# Designing a minibinder against CopC

The target is copper resistance protein CopC from Pseudomonadota.

Target sequence: MSKIRFLTAVAFVLATSATSVHAHDDAYLDTQQAPHGGQLRMAGAYHLELVVDKSTPQAADKPVVVYVTDHAGQKISTEGATGNATILAAKGKASVALVPDGDNRLKGTGRYASTADMKAIVSFTAKGQSPETARFTPLLKTKDAHSDHKMH

Starting binder sequence: NNDDDDDDDEKFEKEFIKEIKKIVKEAKKSKDERVIDNLLEQLIWYIEEFVANNPTIDKKLLREILDYLKNMPFESDTAIELKKLLEEILKKQ

Structure prediction before any mutation:
């Protein structure tokens, strides 16, 4: 496991004035319950929720779903939008085109493995706007209980 | 090659380096700060994943990326995050 916790702790100490607001917002989003059981991330003016399959760990053709809301959690229509999910897992890379799937949803299908350490990079381009990107670790467990109390 | 697992690991590493270089090249070509930022966001994950799987990586490429970031005409939160990441990696103890 990489030292993500160390990087977070170092960012708290080193970033007294020019902090990355992006990292703080994502930590806050991890405390929230995602409406569709996925992972929430900040991407520009949006919150993106990424849902990947976890029932089939092996590489197989599986869905990738992204839901789009504003920072207040209100749905944003994906009509006319485009997206892409790049999945990094099992020494491989999968690029999955995401197309509007009604409401605030984008969907695609791609061949990927579902491992605990998988990473995904999602880009989302609302109609007539610049692309926004977010980084996801959709199957990495968000641990609060024992990681705070290592003495236990 | 059908029996050399080492070839698969070497092929994966070469593909990752290729993607990192491609992203940097695209960022250098763009004049749109938003497009550049989105490319840098992608680059953070590629670098983190690459370094995590290759603890004895040749750091020349990472130094070149850091130099590019230091000479960029604008500074964003993403660029700051990436610079800090690279500085930590290159600091090595």
């Amino acid at each position: 496991m990489s030292k993500i916790r160390f990087l977070t702790a170092v960012a708290f100490v080193l970033a007294t004035s020019a902090t990355s607001v992006h990292a703080h917002d994502d930590a806050y989003l991890d405390t929230q319950q995602a409406p569709h059981g996925g992972q929430l991330r900040m991407a520009g003016a949006y919150h993106l929720e990424l849902v990947v399959d976890k029932s089939t760990p092996q590489a197989a053709d599986k869905p990738v779903v992204v839901y789009v809301t504003d920072h207040a959690g209100q749905k944003i229509s994906t009509e006319g939008a485009t997206g892409n999910a790049t999945i990094l897992a099992a020494k491989g890379k999968a690029s999955v085109a995401l197309v509007p799937d009604g409401d605030n949803r984008l969907k695609g299908t791609g061949r990927y493995a579902s491992t605990a350490d998988m990473k995904a990079i999602v880009s989302f381009t609302a109609k007539g706007q610049s692309p926004e990107t977010a980084r996801f670790t959709p199957l990495l467990k968000t641990k609060d209980a024992h990681s705070d109390h290592k003495m236990h | 090659n059908n029996d050399d697992d080492d070839d698969d690991d070497e092929k994966f590493e070469k593909e990752f380096i290729k993607e990192i270089k491609k992203i940097v090249k695209e960022a250098k070509k763009s004049k749109d700060e938003r497009v550049i930022d989105n490319l840098l966001e992608q680059l953070i994950w590629y670098i983190e994943e690459f370094v995590a799987n290759n603890p004895t990586i040749d750091k020349k490429l990472l130094r070149e990326i850091l130099d590019y970031l230091k000479n960029m005409p604008f500074e964003s939160d993403t660029a700051i995050e990436l610079k800090k990441l690279l500085e930590e990696i290159l600091k090595k103890q």

Every structure here is a prediction, and every binding outcome is computed from those structures rather than measured.

## Helix 2 and the flanking helices

Q: What does K84W, in the binder's helix 4, do?

A: The variant is predicted to bind worse than the starting design. Binder Lys84 has no lasting contact with the target, and with tryptophan there the binder cannot be placed reliably. The contacts do not explain why.

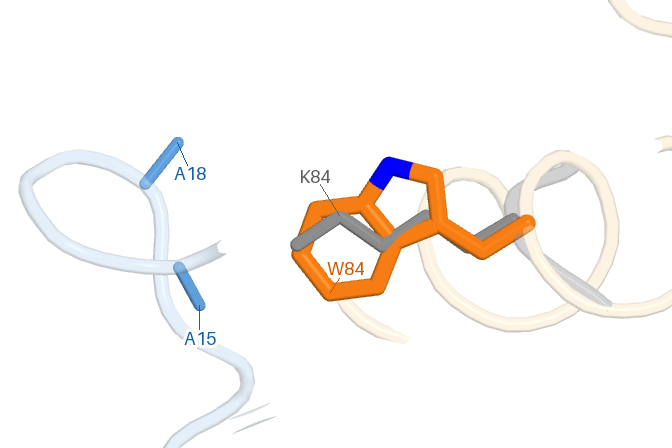
K84W is overlaid on the earlier pose, with the old side chain gray, the new one orange, and target Ala15 and Ala18 blue. The close-ups each come from a single predicted structure, whose polar contacts are dashed; the description keeps to bonds found in a majority of the models.

Q: How does D9N/W45Y/D77M, spanning helices 1, 2 and 4, fare?

A: Predicted affinity decreases. Binder Trp45 originally lies against target Lys119, Ile121, Arg135 and Thr137, while binder Asp9 and Asp77 only graze target Lys91 and Ser20, respectively. The variant's docking is uncertain, and no single replacement can be blamed.

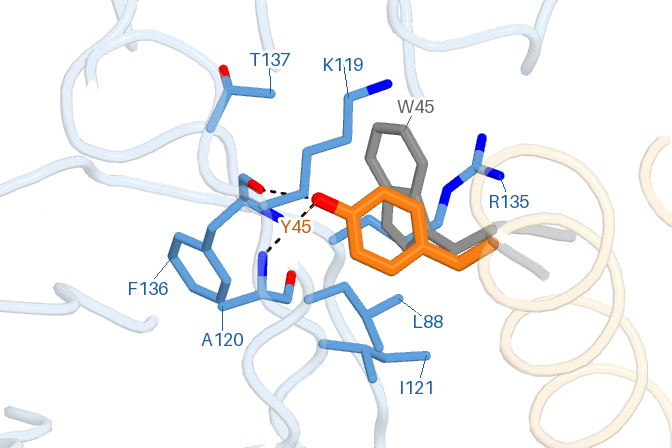
W45Y is shown with target residues including Lys119, Ile121, Arg135 and Thr137.

Q: What about Y46E, in helix 2?

A: It is predicted to weaken binding. Binder Tyr46 covers target Leu88 and Ile121, and the glutamate variant has no well-defined binding mode. A carboxylate is probably a poor substitute for a ring on this hydrophobic patch.

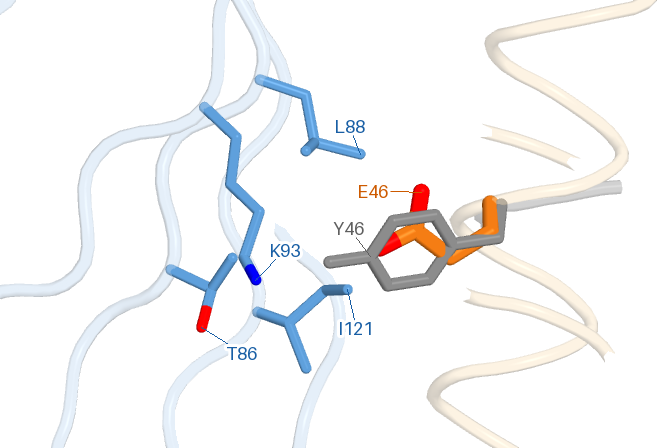
Y46E is overlaid on the earlier pose with target Thr86, Leu88, Lys93 and Ile121.

Q: Where does E48K/D77N/E88D, in helices 2 and 4, rank?

A: It ranks worse. In the starting binder, Glu48 brushes target Lys119 and Arg135, Asp77 brushes target Ser20, and Glu88 has no regular partner. The new lysine may be repelled by those two positive target residues, but the variant's placement is unreliable and the replacements come together.

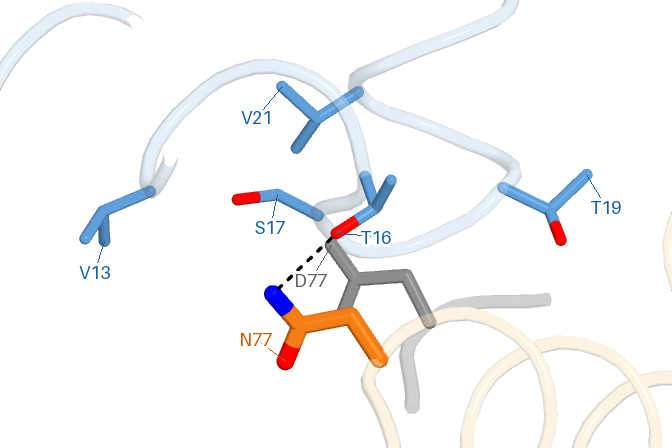
D77N appears with target Val13, Thr16, Ser17, Thr19 and Val21.

Q: What happens with D77Q alone, in helix 4?

A: The replacement is predicted to destabilize the complex. Glutamine removes a charge and lengthens a side chain that only skims target Ser20. So faint a contact does not explain why the binder's position becomes uncertain.

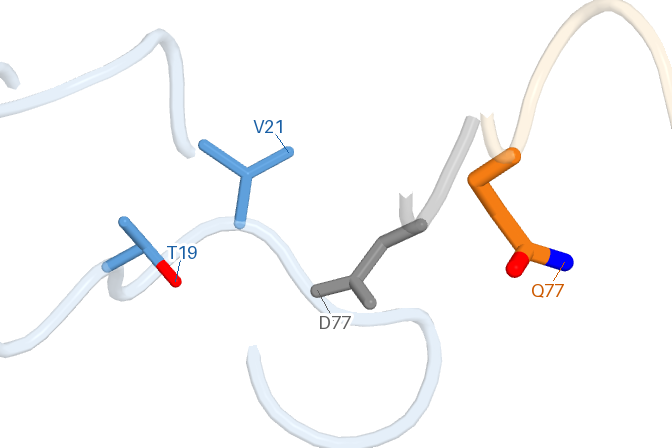
D77Q is drawn with target Thr19 and Val21.

Q: And D77Y, an aromatic ring at the same position?

A: This too is predicted to bind worse, and again no dependable arrangement emerges. Every variant at binder position 77 removes the negative charge, so that charge may matter, although its slight contact with target Ser20 offers little evidence.

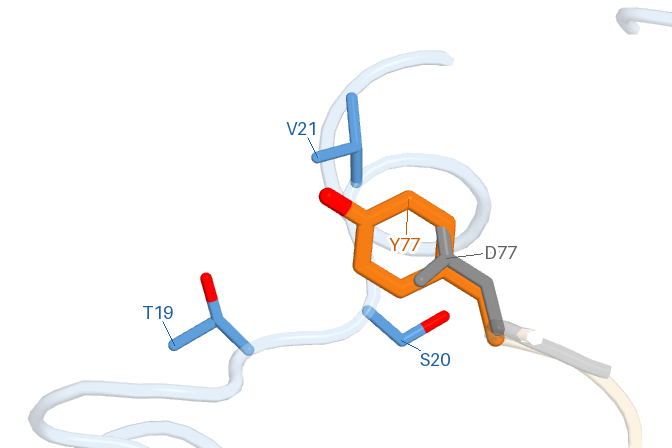
D77Y is overlaid on the earlier pose with target Thr19, Ser20 and Val21.

Q: What comes of E19H/Q42E/Y46F, in helices 1 and 2?

A: Predicted affinity decreases, leaving the starting design as the current lead. Binder Glu19 originally forms a salt bridge with target Lys93, while binder Gln42 and Tyr46 both rest on target Ile121. The variant removes the bridging acid, adds a charge at a hydrophobic contact and deletes a hydroxyl. Any of these could contribute, and its geometry is too uncertain to tell.

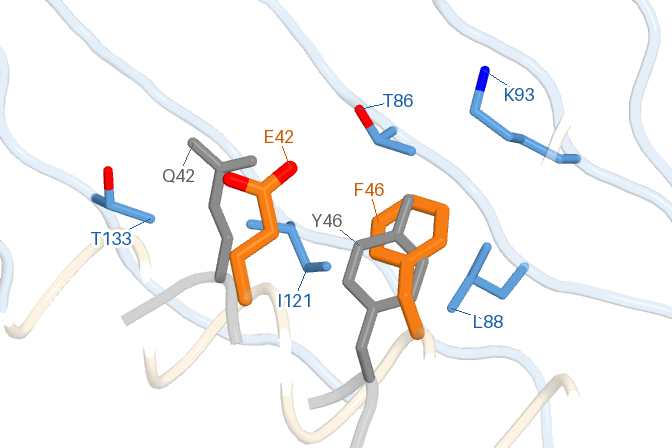
Y46F and Q42E are shown with target Thr86, Leu88, Lys93, Ile121 and Thr133.

Q: How does W45F, in helix 2, compare?

A: It is predicted to bind far better and becomes the current lead. Binder Phe45 keeps tryptophan's contacts with target Lys119, Ile121 and Arg135, and trades target Thr137 for Ala120 and Phe136. The binder repositions, bringing its Tyr46 against target Lys93.

A compact, wholly nonpolar ring may sit more snugly on these strands. That would also fit the earlier variant with the more polar Tyr45, although it carries other replacements.

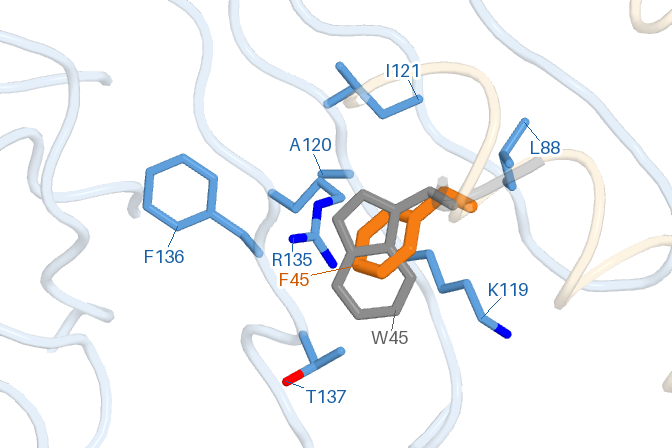
W45F appears with target Leu88, Lys119, Ala120, Ile121, Arg135, Phe136 and Thr137.

## The charged rim

Q: With Phe45 in place, what does E19W do in helix 1?

A: It ranks worse than the current lead. Binder Trp19 leans on target Lys93 but cannot reproduce glutamate's salt bridge, and binder Tyr46 loses its contact with the same lysine. Charge pairing appears more useful here than bulk.

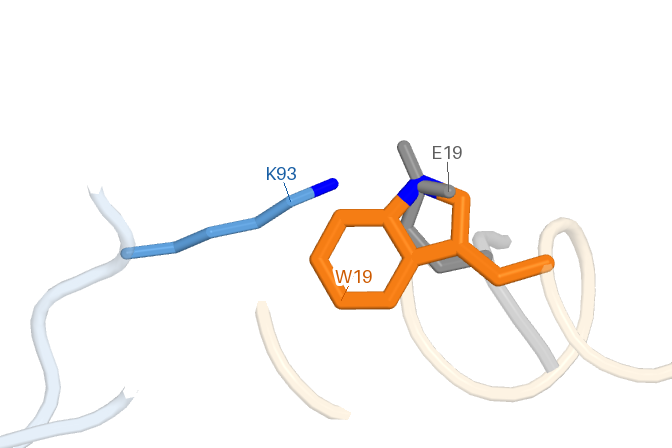
E19W is shown with target Lys93.

Q: What is the effect of E81T, in helix 4?

A: It is predicted to weaken binding. Binder Glu81 forms a salt bridge with target Arg135, whereas Thr81 holds no persistent contact. Threonine lacks the charge and is probably too short to reach.

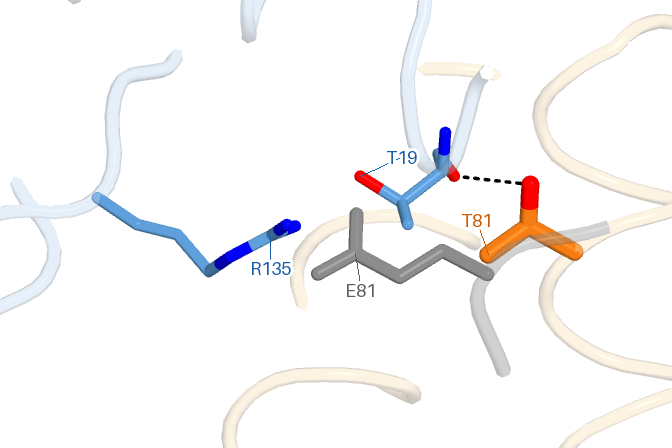
E81T is drawn with target Thr19 and Arg135.

Q: How does N38S/E41N/E49Y, along helix 2, turn out?

A: Predicted affinity increases, and this variant becomes the current lead. Binder Ser38 keeps asparagine's hydrogen bond to target Thr133 but drops the one to the backbone of target Pro131. At binder position 41, a salt bridge to target Arg135 becomes a hydrogen bond, with added packing against target Thr133.

Binder Glu49 touches target Leu88 and pairs with target Lys119. The tyrosine replacing it spreads over the target's Leu88, Ala89, Lys91 and Lys119 and hydrogen-bonds to the target backbone at Ala90 and Lys91. Elsewhere, binder Val35 meets target Pro131, binder Tyr46 meets target Thr86, and binder Glu48 takes over the salt bridge to target Lys119. The gain belongs to the replacements as a group.

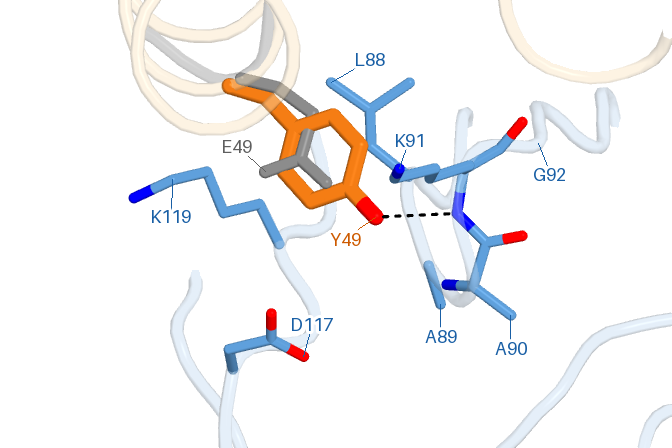
E49Y is shown with the old binder overlaid on the new pose, among target residues including Leu88, Ala90, Lys91 and Lys119.

Q: What if Y49A is applied to that design?

A: The variant is predicted to bind far worse. Binder Ala49 loses the ring's packing and the backbone hydrogen bonds, and scarcely reaches target Lys119. The binder also moves, so its Phe16 leaves target Leu88, its Glu19 stops packing against target Lys93, and its Arg34 loses a salt bridge to target Glu132. This suggests that the tyrosine helps hold the whole interface in register.

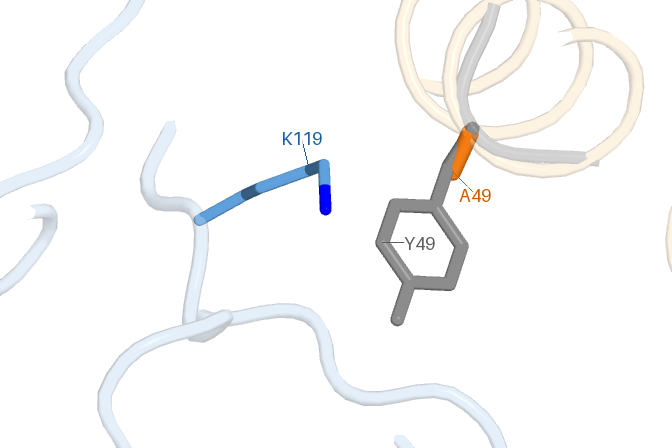
Y49A appears with target Lys119, with the old binder overlaid on the new pose.

Q: What does E48K, in helix 2, do by itself?

A: Predicted affinity decreases sharply. In the current lead, binder Glu48 forms a salt bridge with target Lys119, and after the reversal no convincing docking is found. Repulsion between the two lysines is a likely cause, consistent with the earlier variant containing E48K.

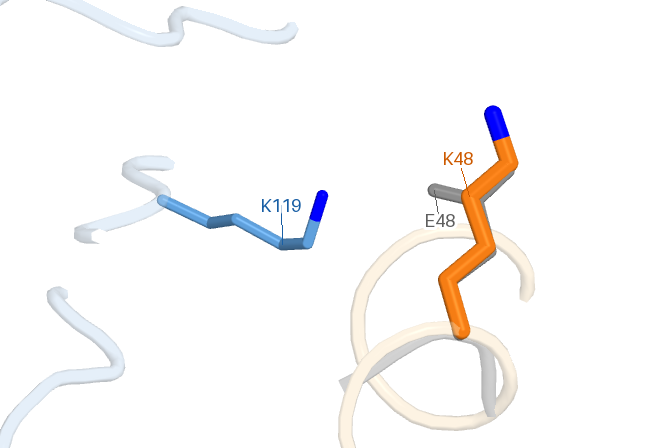
E48K is overlaid on the earlier pose with target Lys119.

## Packing at the centre and edge

Q: Where does Q42H, in helix 2, stand?

A: It is predicted to strengthen binding and becomes the current lead. Like glutamine, binder His42 rests on target Ile121. Binder Phe45 gains target Thr86 and Leu88 while leaving target Phe136. Packing is also lost between binder Glu19 and target Lys93, and between binder Tyr46 and target Thr86.

A flat, largely neutral ring may suit the isoleucine better than glutamine or the glutamate tried earlier, but these mixed changes do not settle the cause.

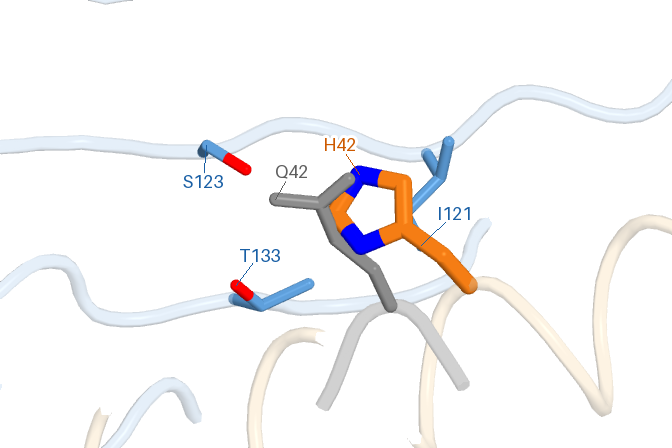
Q42H is shown with target Ile121, Ser123 and Thr133.

Q: What follows from F12I, in helix 1?

A: Predicted affinity is about unchanged, so the current lead stays. Binder Phe12 lies against target Lys91, whereas Ile12 has no consistent partner, and binder Glu19 loses its salt bridge to target Lys93. The contacts do not explain why these losses are tolerated.

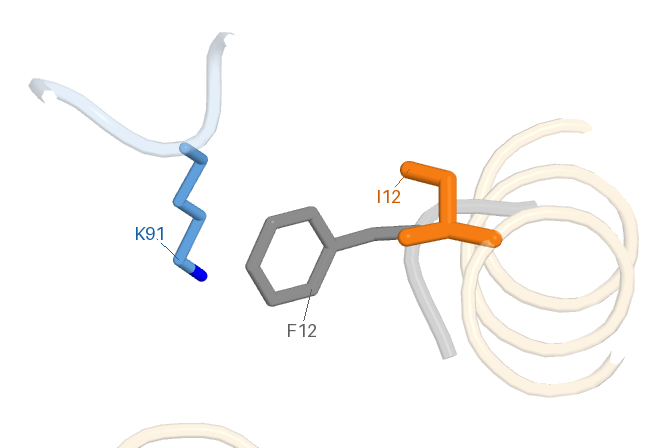
F12I is drawn with target Lys91.

## The whole interface

The best design overall carries N38S/E41N/Q42H/W45F/E49Y. It is predicted to bind far better than the starting design, and its interface is modelled with confidence.

Final binder sequence: NNDDDDDDDEKFEKEFIKEIKKIVKEAKKSKDERVIDSLLNHLIFYIEYFVANNPTIDKKLLREILDYLKNMPFESDTAIELKKLLEEILKKQ

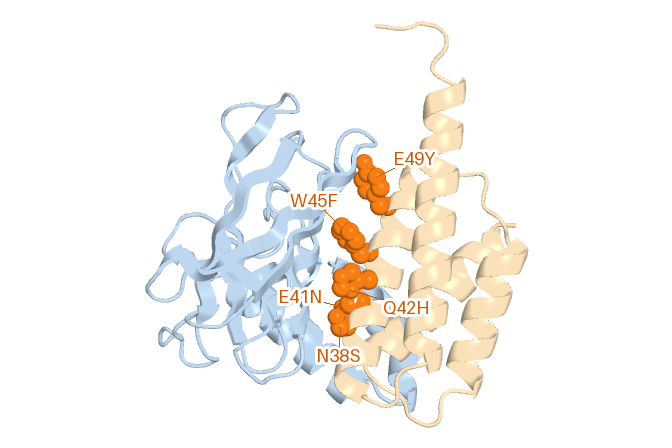
The final complex shows the target in pale blue and the binder in pale orange, with side chains that differ from the start as orange spheres.

The predictions favor a helix that lays aromatic side chains across the target's Leu88 and Ile121. On the binder, that means a compact nonpolar ring at 45, tyrosine at 46, histidine at 42, and a tyrosine at 49 that also hydrogen-bonds to the target backbone at Lys91.

Around this core, they favor acids facing the target's basic residues: binder Glu48 with target Lys119, binder Glu81 with target Arg135 and, less clearly, binder Glu19 with target Lys93. Small polar side chains at binder positions 38 and 41 supply hydrogen bonds to target Thr133 and Arg135, though neither is tested alone.

Binder choices that the predictions disfavor are a positive charge at 48, alanine at 49, an acid at 46, a short neutral residue at 81, and tryptophan at 19. They also disfavor tryptophan at 84 and the tested replacements of Asp77, so a position with little target contact is not necessarily free to change.